The starting design is a 72-residue helical minibinder, modelled against an archaeal HTH iclR-type domain-containing protein. Nothing here has been made or assayed; structures and binding effects alike are computed.

Target: MDKLEVIQSLFDQSLVSVFRVFATNPDKQFYLREAAGVADVPVTSTFRIIHKLLELKLIKQVDVNKFKLYQFDKNDTALLLAGMLREKNRALDEFLAQAKQMPGIRLIILHGQETEKKASVLLLGENILQDRLRDLKTEIMAKYDFNINYMTLNSDQYEQMTSLGLLPKDKKILYEGG

Starting binder: MSSFEKKLEEIEKNMTPEEAEELKKEFKKLMKKGGEKRAEEAMKYIEKNSKTLKANSSLMIPILRFFLFLEN

In silico complex, binder last:
């Protein structure tokens, strides 16, 4: 049992999920509902968890006018715990390492934000090997208990859906091939 | 017959039988996964952009798949 599995077995899984959101985005300030959505934890549970994380000094509250925001607290304890979580959660990195070896994939875009349990990605290219992607998704789920939710598009479809307002114009590119 | 089914029949008039079957398949998946609310949102989006989509019907299935992708 590695360090992360020991920690997860000692803590509420929802608490670990919410903390991971802050730890993987240490410079981002989150509203409560935003953190709940990314963590895939109910808003009521997230409220209680955020108060626990504040008490533990793993996150800090940042008041902007009348709005309460929450952010990772960059202290030694929080950084240590974040480092242990980062070592375990390499599912997306392994997916990218294998997917970029597949012929036909030219661009991989993160859609939305990565959560503890999943990442949603758009795969742009031509003649993409659907069976290999399905096998890779299954392998990543088996190894990491992590869902790679994907959709493939060719360049024309992506551009047209973007121009129709369905896809965001601001892209978070995870891989761009030649 | 629901209003969604009537709207689907109108859209299907502009595609091949093979395309129509695939569209029905994707719509059923969306209804099962996201319920009537998500299917209604997808249909409202298609109706809002109906002029463009009539000119390029090849986008209808990708659009339904995108709404399904959002539900996963």
């Amino acid at each position: 049992m590695d360090k992360l599995e020991v920690i997860q077995s000692l803590f509420d899984q929802s608490l670990v999920s919410v903390f991971r959101v802050f730890a993987t985005n240490p410079d981002k300030q989150f509203y409560l509902r935003e953190a709940a959505g990314v963590a895939d934890v109910p808003v009521t549970s997230t409220f209680r968890i955020i108060h626990k994380l504040l008490e533990l000094k793993l996150i800090k509250q940042v008041d902007v006018n009348k709005f309460k925001l929450y952010q990772f607290d960059k202290n030694d304890t929080a950084l240590l715990l974040a480092g242990m979580l980062r070592e375990k959660n390499r599912a997306l990195d392994e997916f990218l390492a294998q997917a970029k070896q597949m012929p036909g994939i030219r661009l991989i875009i993160l859609h939305g934000q990565e959560t503890e349990k999943k990442a949603s990605v758009l795969l742009l290219g031509e003649n993409i090997l659907q069976d290999r992607l399905r096998d890779l998704k299954t392998e990543i789920m088996a190894k990491y208990d992590f869902n790679i939710n994907y959709m493939t598009l060719n360049s024309d479809q992506y551009e047209q859906m973007t121009s129709l307002g369905l896809l965001p114009k601001d892209k978070k590119i995870l891989y761009e091939g030649g | 017959m629901s209003s969604f089914e009537k709207k689907l029949e109108e859209i299907e008039k502009n595609m091949t039988p093979e395309e129509a079957e695939e569209l029905k398949k994707e719509f059923k998946k969306l209804m099962k996964k996201g319920g009537e609310k998500r299917a209604e949102e997808a249909m409202k989006y298609i109706e809002k952009n109906s002029k463009t989509l009539k000119a390029n019907s090849s986008l209808m299935i990708p659009i339904l798949r995108f709404f399904l992708f959002l539900e996963n």

The binder's fourth helix supplies most of the interface. Its Phe69 lies against the target's strands around Leu122 and Met151, with Phe66 alongside, while its third helix reaches the target's Leu164 and Leu166. Every change below is to the binder, made on the incumbent, the best design so far.

The first variant has alanine in place of Leu53, serine in place of Asn56, glycine in place of Phe67 and lysine in place of Leu70. Asn56 hydrogen-bonds to the target's Gln160, Phe67 rests on Leu166, and the leucines graze Leu164 and His111. It ranks worse, with no reliable placement. Lost nonpolar surface and a helix-loosening glycine are plausible causes.

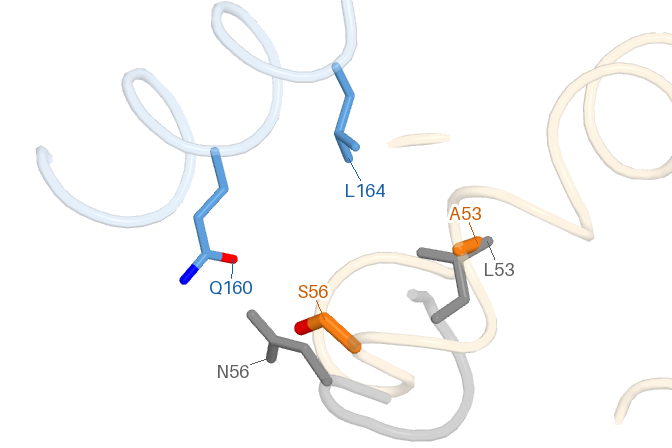
Serine for Asn56 and alanine for Leu53 near Gln160 and Leu164, with old side chains gray, new ones orange and target residues blue. Here and below, any dashes link polar atoms that lie close in one sampled model; the text counts only contacts that most of the models share.

Next come glutamate in place of Lys33, away from the interface; asparagine in place of Arg65, which brushes the target's Met151; and tyrosine in place of Phe66, which contacts His111, Met151, Met161, Leu166 and Leu167. The variant is predicted to bind better and becomes the incumbent. Tyr66 keeps the nonpolar contacts and hydrogen-bonds to His111 and the Leu166 backbone. Its hydroxyl probably suits the polar edge of this patch, though the change is not isolated.

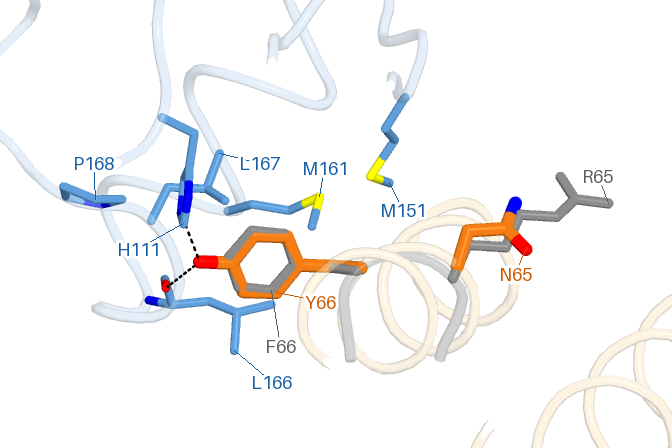
Tyrosine for Phe66 and asparagine for Arg65, with the target's His111, Met151, Met161 and Leu166.

Variant 3 puts tryptophan in place of Leu59, which lies against the target's Gln157 and Gln160, and glutamine in place of Phe69. That ring touches His111, Ser120 through Leu122 and Asn149 through Met151, and the residue's backbone hydrogen-bonds to Asn149. Predicted affinity is far lower, and the binding mode is uncertain. A flexible amide likely covers this broad surface poorly.

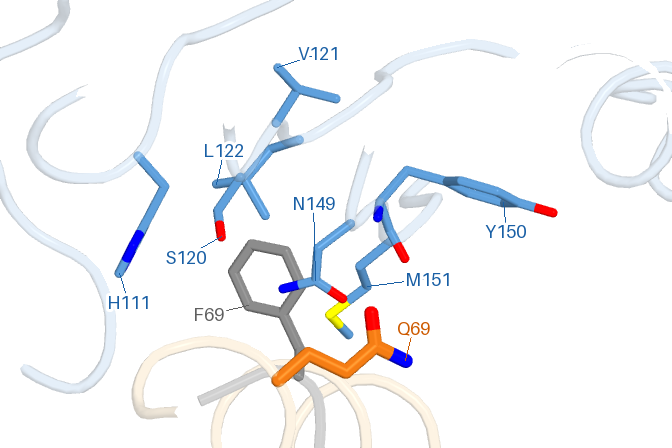
Glutamine for Phe69, overlaid on the incumbent's pose, near the target's Leu122, Asn149 and Met151.

Variant 4 has tryptophan in place of Leu53, proline in place of Asn56, leucine in place of Phe69 and valine in place of Leu70. Asn56 and Phe69 sit as before, and the leucines contribute little contact. The modelled interaction gets much weaker. Trp53 and Val70 reach the target's Leu164 and His111, but Leu69 misses Val121 and Leu122, and hydrogen bonds to Gln160, Asn149 and His111 disappear. Leucine seems too small to substitute for the ring.

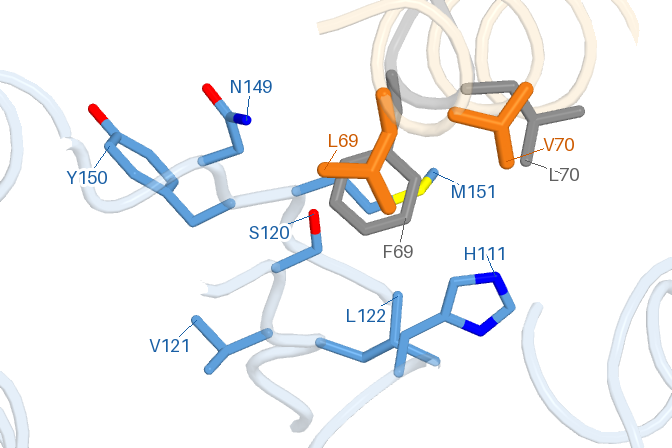
Leucine for Phe69 and valine for Leu70, with the target's His111, Val121, Leu122 and Asn149.

At the chain's ends, alanine goes in place of Phe4, which has no lasting target contact, and glutamine in place of Asn72, whose backbone hydrogen-bonds to the target's Lys118. The predicted effect is positive, and both changes are kept. Gln72 makes the same backbone bond, so the contacts do not explain the gain.

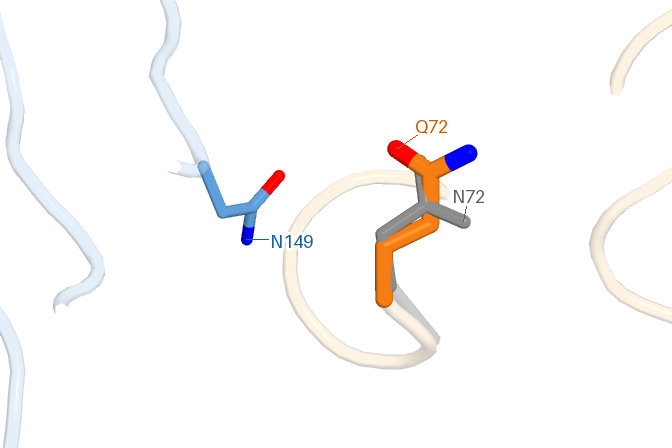
Glutamine for Asn72 beside the target's Asn149.

Variant 6 carries arginine in place of Asn56, proline in place of Ile63, methionine in place of Phe67 and alanine in place of Phe69. The originals meet the target at Gln160 (Asn56), Leu166 (Ile63 and Phe67) and the strands (Phe69). It ranks far worse and finds no dependable position. A mid-helix proline and the missing ring could each be responsible.

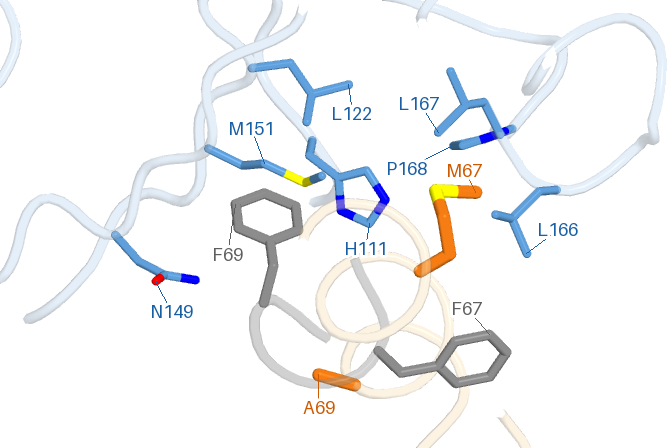
Alanine for Phe69 and methionine for Phe67, overlaid on the incumbent's pose, near the target's Leu122, Met151 and Leu166.

Now arginine goes in place of Thr52, which leans on the target's Leu164, and alanine in place of Pro62, which meets Gln157. The modelled interaction gets stronger, making this the incumbent. Both contacts persist, and Arg52 adds a hydrogen bond to the Ser163 backbone. The binder's Ser58 now bonds to Gln157 as Leu59 leaves it, and Asn65 settles onto Met151. Arginine's reach may help, as may a more regular helix without proline.

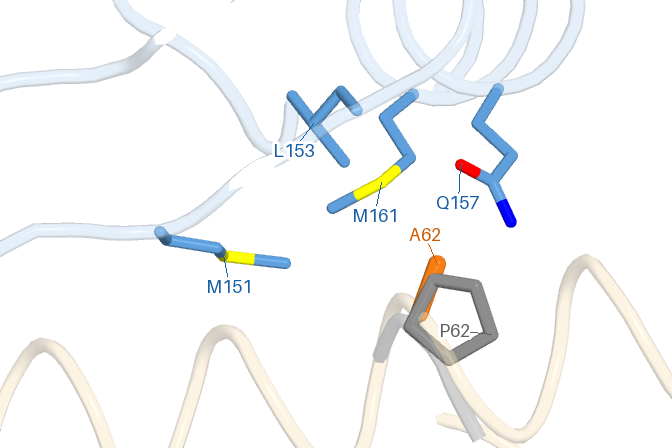
Alanine for Pro62 among the target's Met151, Leu153, Gln157 and Met161.

Variant 8 takes methionine in place of Arg52, alanine in place of Ser58, tryptophan in place of Tyr66 and leucine in place of Phe69. These residues hydrogen-bond to the target's Ser163, Gln157, His111 and Asn149, respectively. It is predicted to bind far worse, without a trustworthy arrangement. Removing polar groups while resizing both central rings probably costs too much.

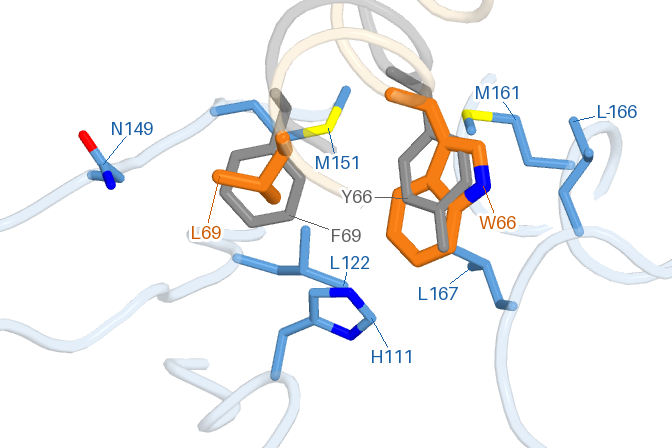
Tryptophan for Tyr66 and leucine for Phe69, with the target's His111, Leu122, Met151 and Leu166.

Variant 9 has alanine in place of Tyr45, arginine in place of Ala62, phenylalanine in place of Asn65 and histidine in place of Tyr66. Tyr45 bonds to the target's Leu164 backbone and touches Leu166; the others cover Gln157, Met151 and the patch around Met161. The predicted effect is strongly negative, and placement is uncertain. Histidine may fall short of tyrosine's partners, and the larger residues at 62 and 65 may crowd the helix face.

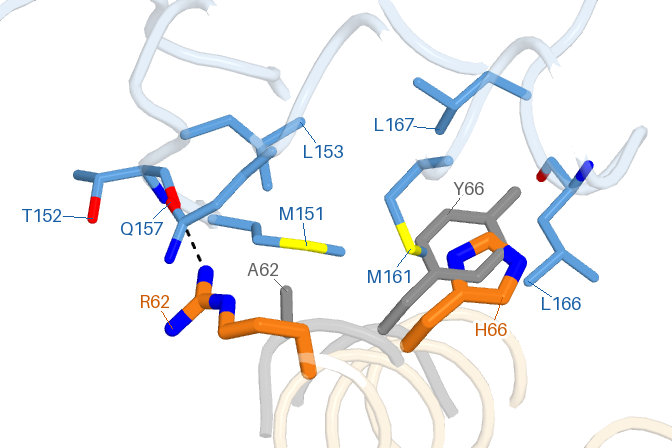
Histidine for Tyr66 and arginine for Ala62, near the target's Met151, Gln157, Met161 and Leu166.

Phenylalanine in place of Tyr45, the contact to the target's Leu164 and Leu166, is paired with serine in place of Phe69, the ring on the strands. This variant ranks far worse, with no convincing bound structure. Serine's inability to cover the strands is the likelier cause.

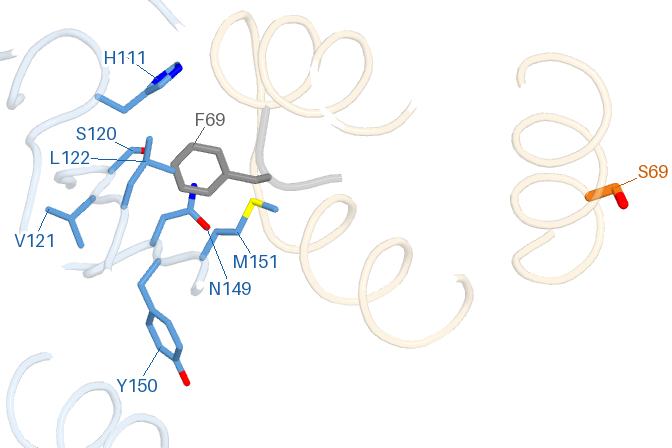
Serine for Phe69, overlaid on the incumbent's pose, with the target's His111, Leu122 and Met151.

Variant 11 puts phenylalanine in place of Leu59, which touches the target's Gln160, and serine in place of Asn65, which touches Met151. Predicted affinity is lower. Both contacts remain and Phe59 also reaches Met161 and Leu164, but the binder's Ile63 and Phe67 come away from Leu166. The bulkier ring may prop the helix off that loop.

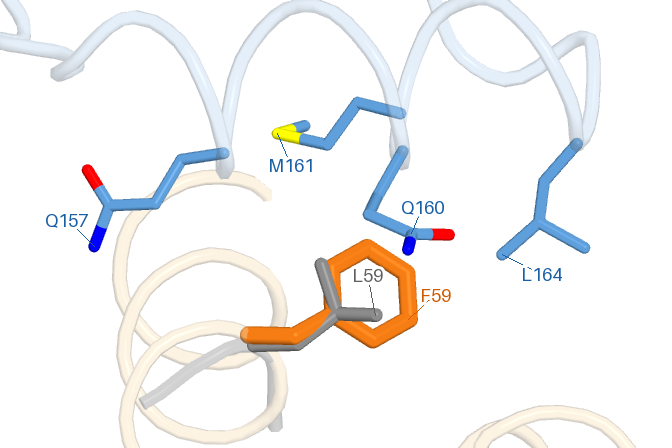
Phenylalanine for Leu59 among the target's Gln157, Gln160, Met161 and Leu164.

Then histidine goes in place of Ala62, next to the target's Gln157, and tyrosine in place of Phe69, on the strands. The modelled interaction gets much weaker. His62 hydrogen-bonds to Gln157 and Tyr69 to His111, but Tyr69 misses Val121, the binder's Tyr66 loses its own His111 bond, and Asn65 leaves Met151. The tyrosines may be competing for the same histidine.

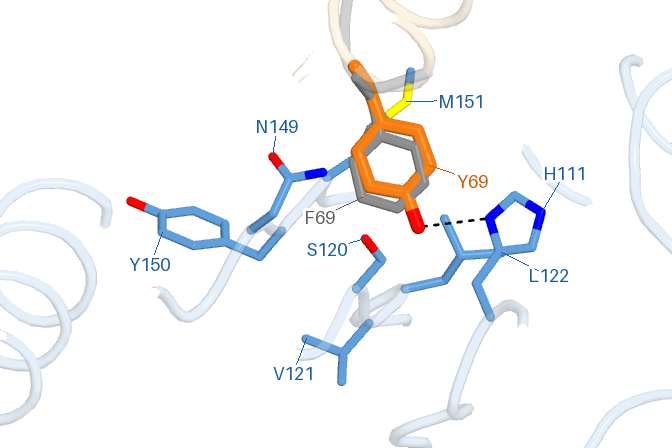
Tyrosine for Phe69, with the target's His111, Val121, Leu122 and Met151.

Variant 13 has alanine in place of Glu26, alanine in place of Tyr45, histidine in place of Asn49 and isoleucine in place of Leu53. Glu26 is off the interface, Tyr45 engages the target's Leu164 and Leu166, and the other two only skim Leu164. It ranks better and takes over as incumbent. His49 and Ile53 both press against Leu164, and the binder's Ile63 gains Met161, though contact with Leu166 thins. Closer enclosure of Leu164 may offset losing Tyr45, which is dispensable in this setting.

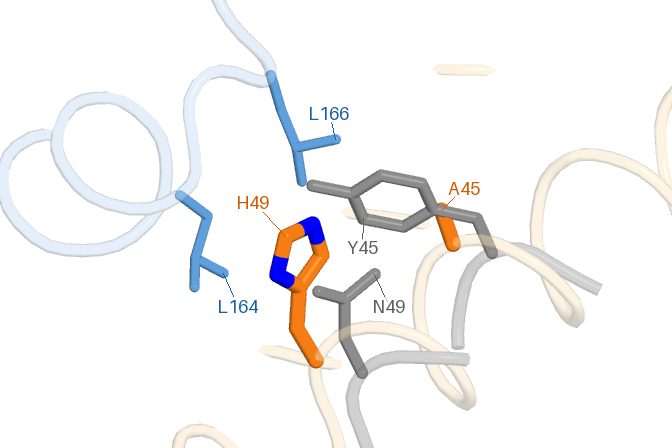
Alanine for Tyr45 and histidine for Asn49, near the target's Leu164 and Leu166.

Variant 14 uses glutamate in place of Ala62, serine in place of Asn65, leucine in place of Phe69 and phenylalanine in place of Leu70. The originals touch the target's Gln157, Met151, strands and, faintly, His111. It is predicted to bind far worse. Phe70 takes over much of the old ring's site and Leu69 keeps only Met151 and the Asn149 backbone bond, while the binder's Ser58 loses Gln157 and Ile63 loses Met161. Despite a new bond from His49 to the target's Leu164 backbone, moving the ring seems to unseat the helix.

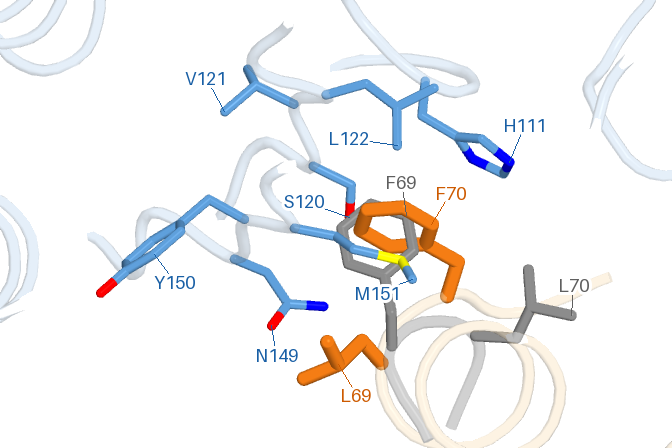
Leucine for Phe69 and phenylalanine for Leu70, with the target's His111, Leu122, Asn149 and Met151.

Variant 15 has tryptophan in place of Ala45, histidine in place of Ser58, tryptophan in place of Ile63 and methionine in place of Tyr66. Ala45 grazes the target's Leu166, Ser58 bonds to Gln157, Ile63 contacts Met161 and Leu166, and Tyr66 bridges His111 and the Leu166 backbone. Predicted affinity is far lower. The binder sits differently, with Trp63 on the target's Val6 and Leu10 and the other new residues making no stable contact. Added bulk and lost hydrogen bonds likely spoil the original fit.

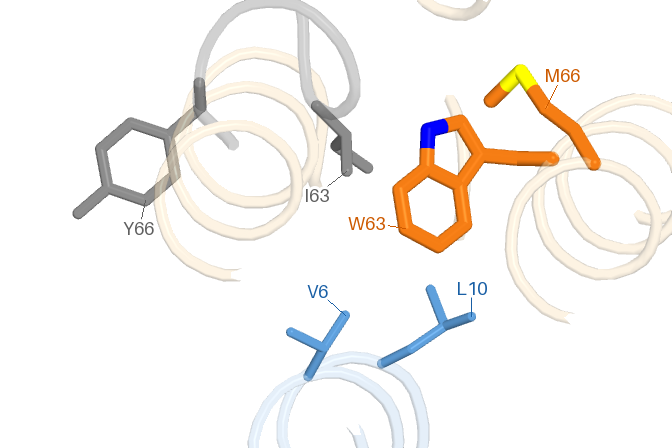
Methionine for Tyr66 and tryptophan for Ile63, with the old binder overlaid on the new pose, by the target's Val6 and Leu10.

The best design is variant 13, which also carries the changes of variants 2, 5 and 7. It ranks far better than the start, and its interface is predicted with confidence.

Final binder: MSSAEKKLEEIEKNMTPEEAEELKKAFKKLMKEGGEKRAEEAMKAIEKHSKRIKANSSLMIAILNYFLFLEQ

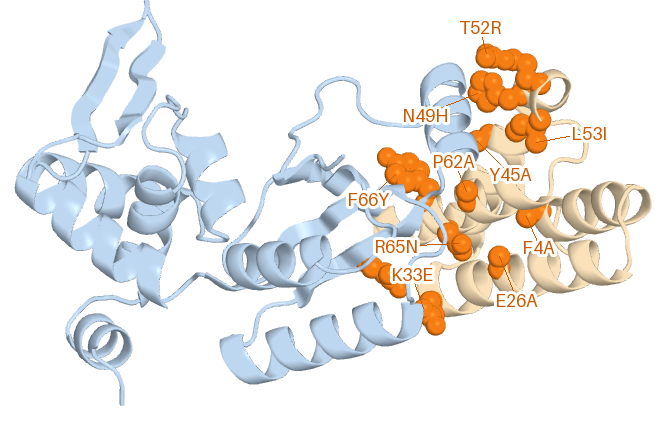
The final complex, with the target pale blue, the binder pale orange and side chains that differ from the start as orange spheres.

The predictions favor two aromatic anchors on the binder: phenylalanine at 69, across the target's strands, and tyrosine at 66, whose ring meets Met151, Met161 and Leu167 while it hydrogen-bonds to His111 and the Leu166 backbone. Every variant replacing either ranks far worse, although always alongside other changes. Around them, the models prefer aliphatic Leu59 and Ile63, a small Ala62, Asn65 against the target's Met151 and Ser58 bonding to its Gln157. The binder's His49, Arg52 and Ile53 surround the target's Leu164, with the arginine also bonding to Ser163. The predictions disfavor shrinking or shifting the ring at 69, adding a hydroxyl to it, and putting bulk at 59, 62 or 63 or proline or glycine inside the fourth helix.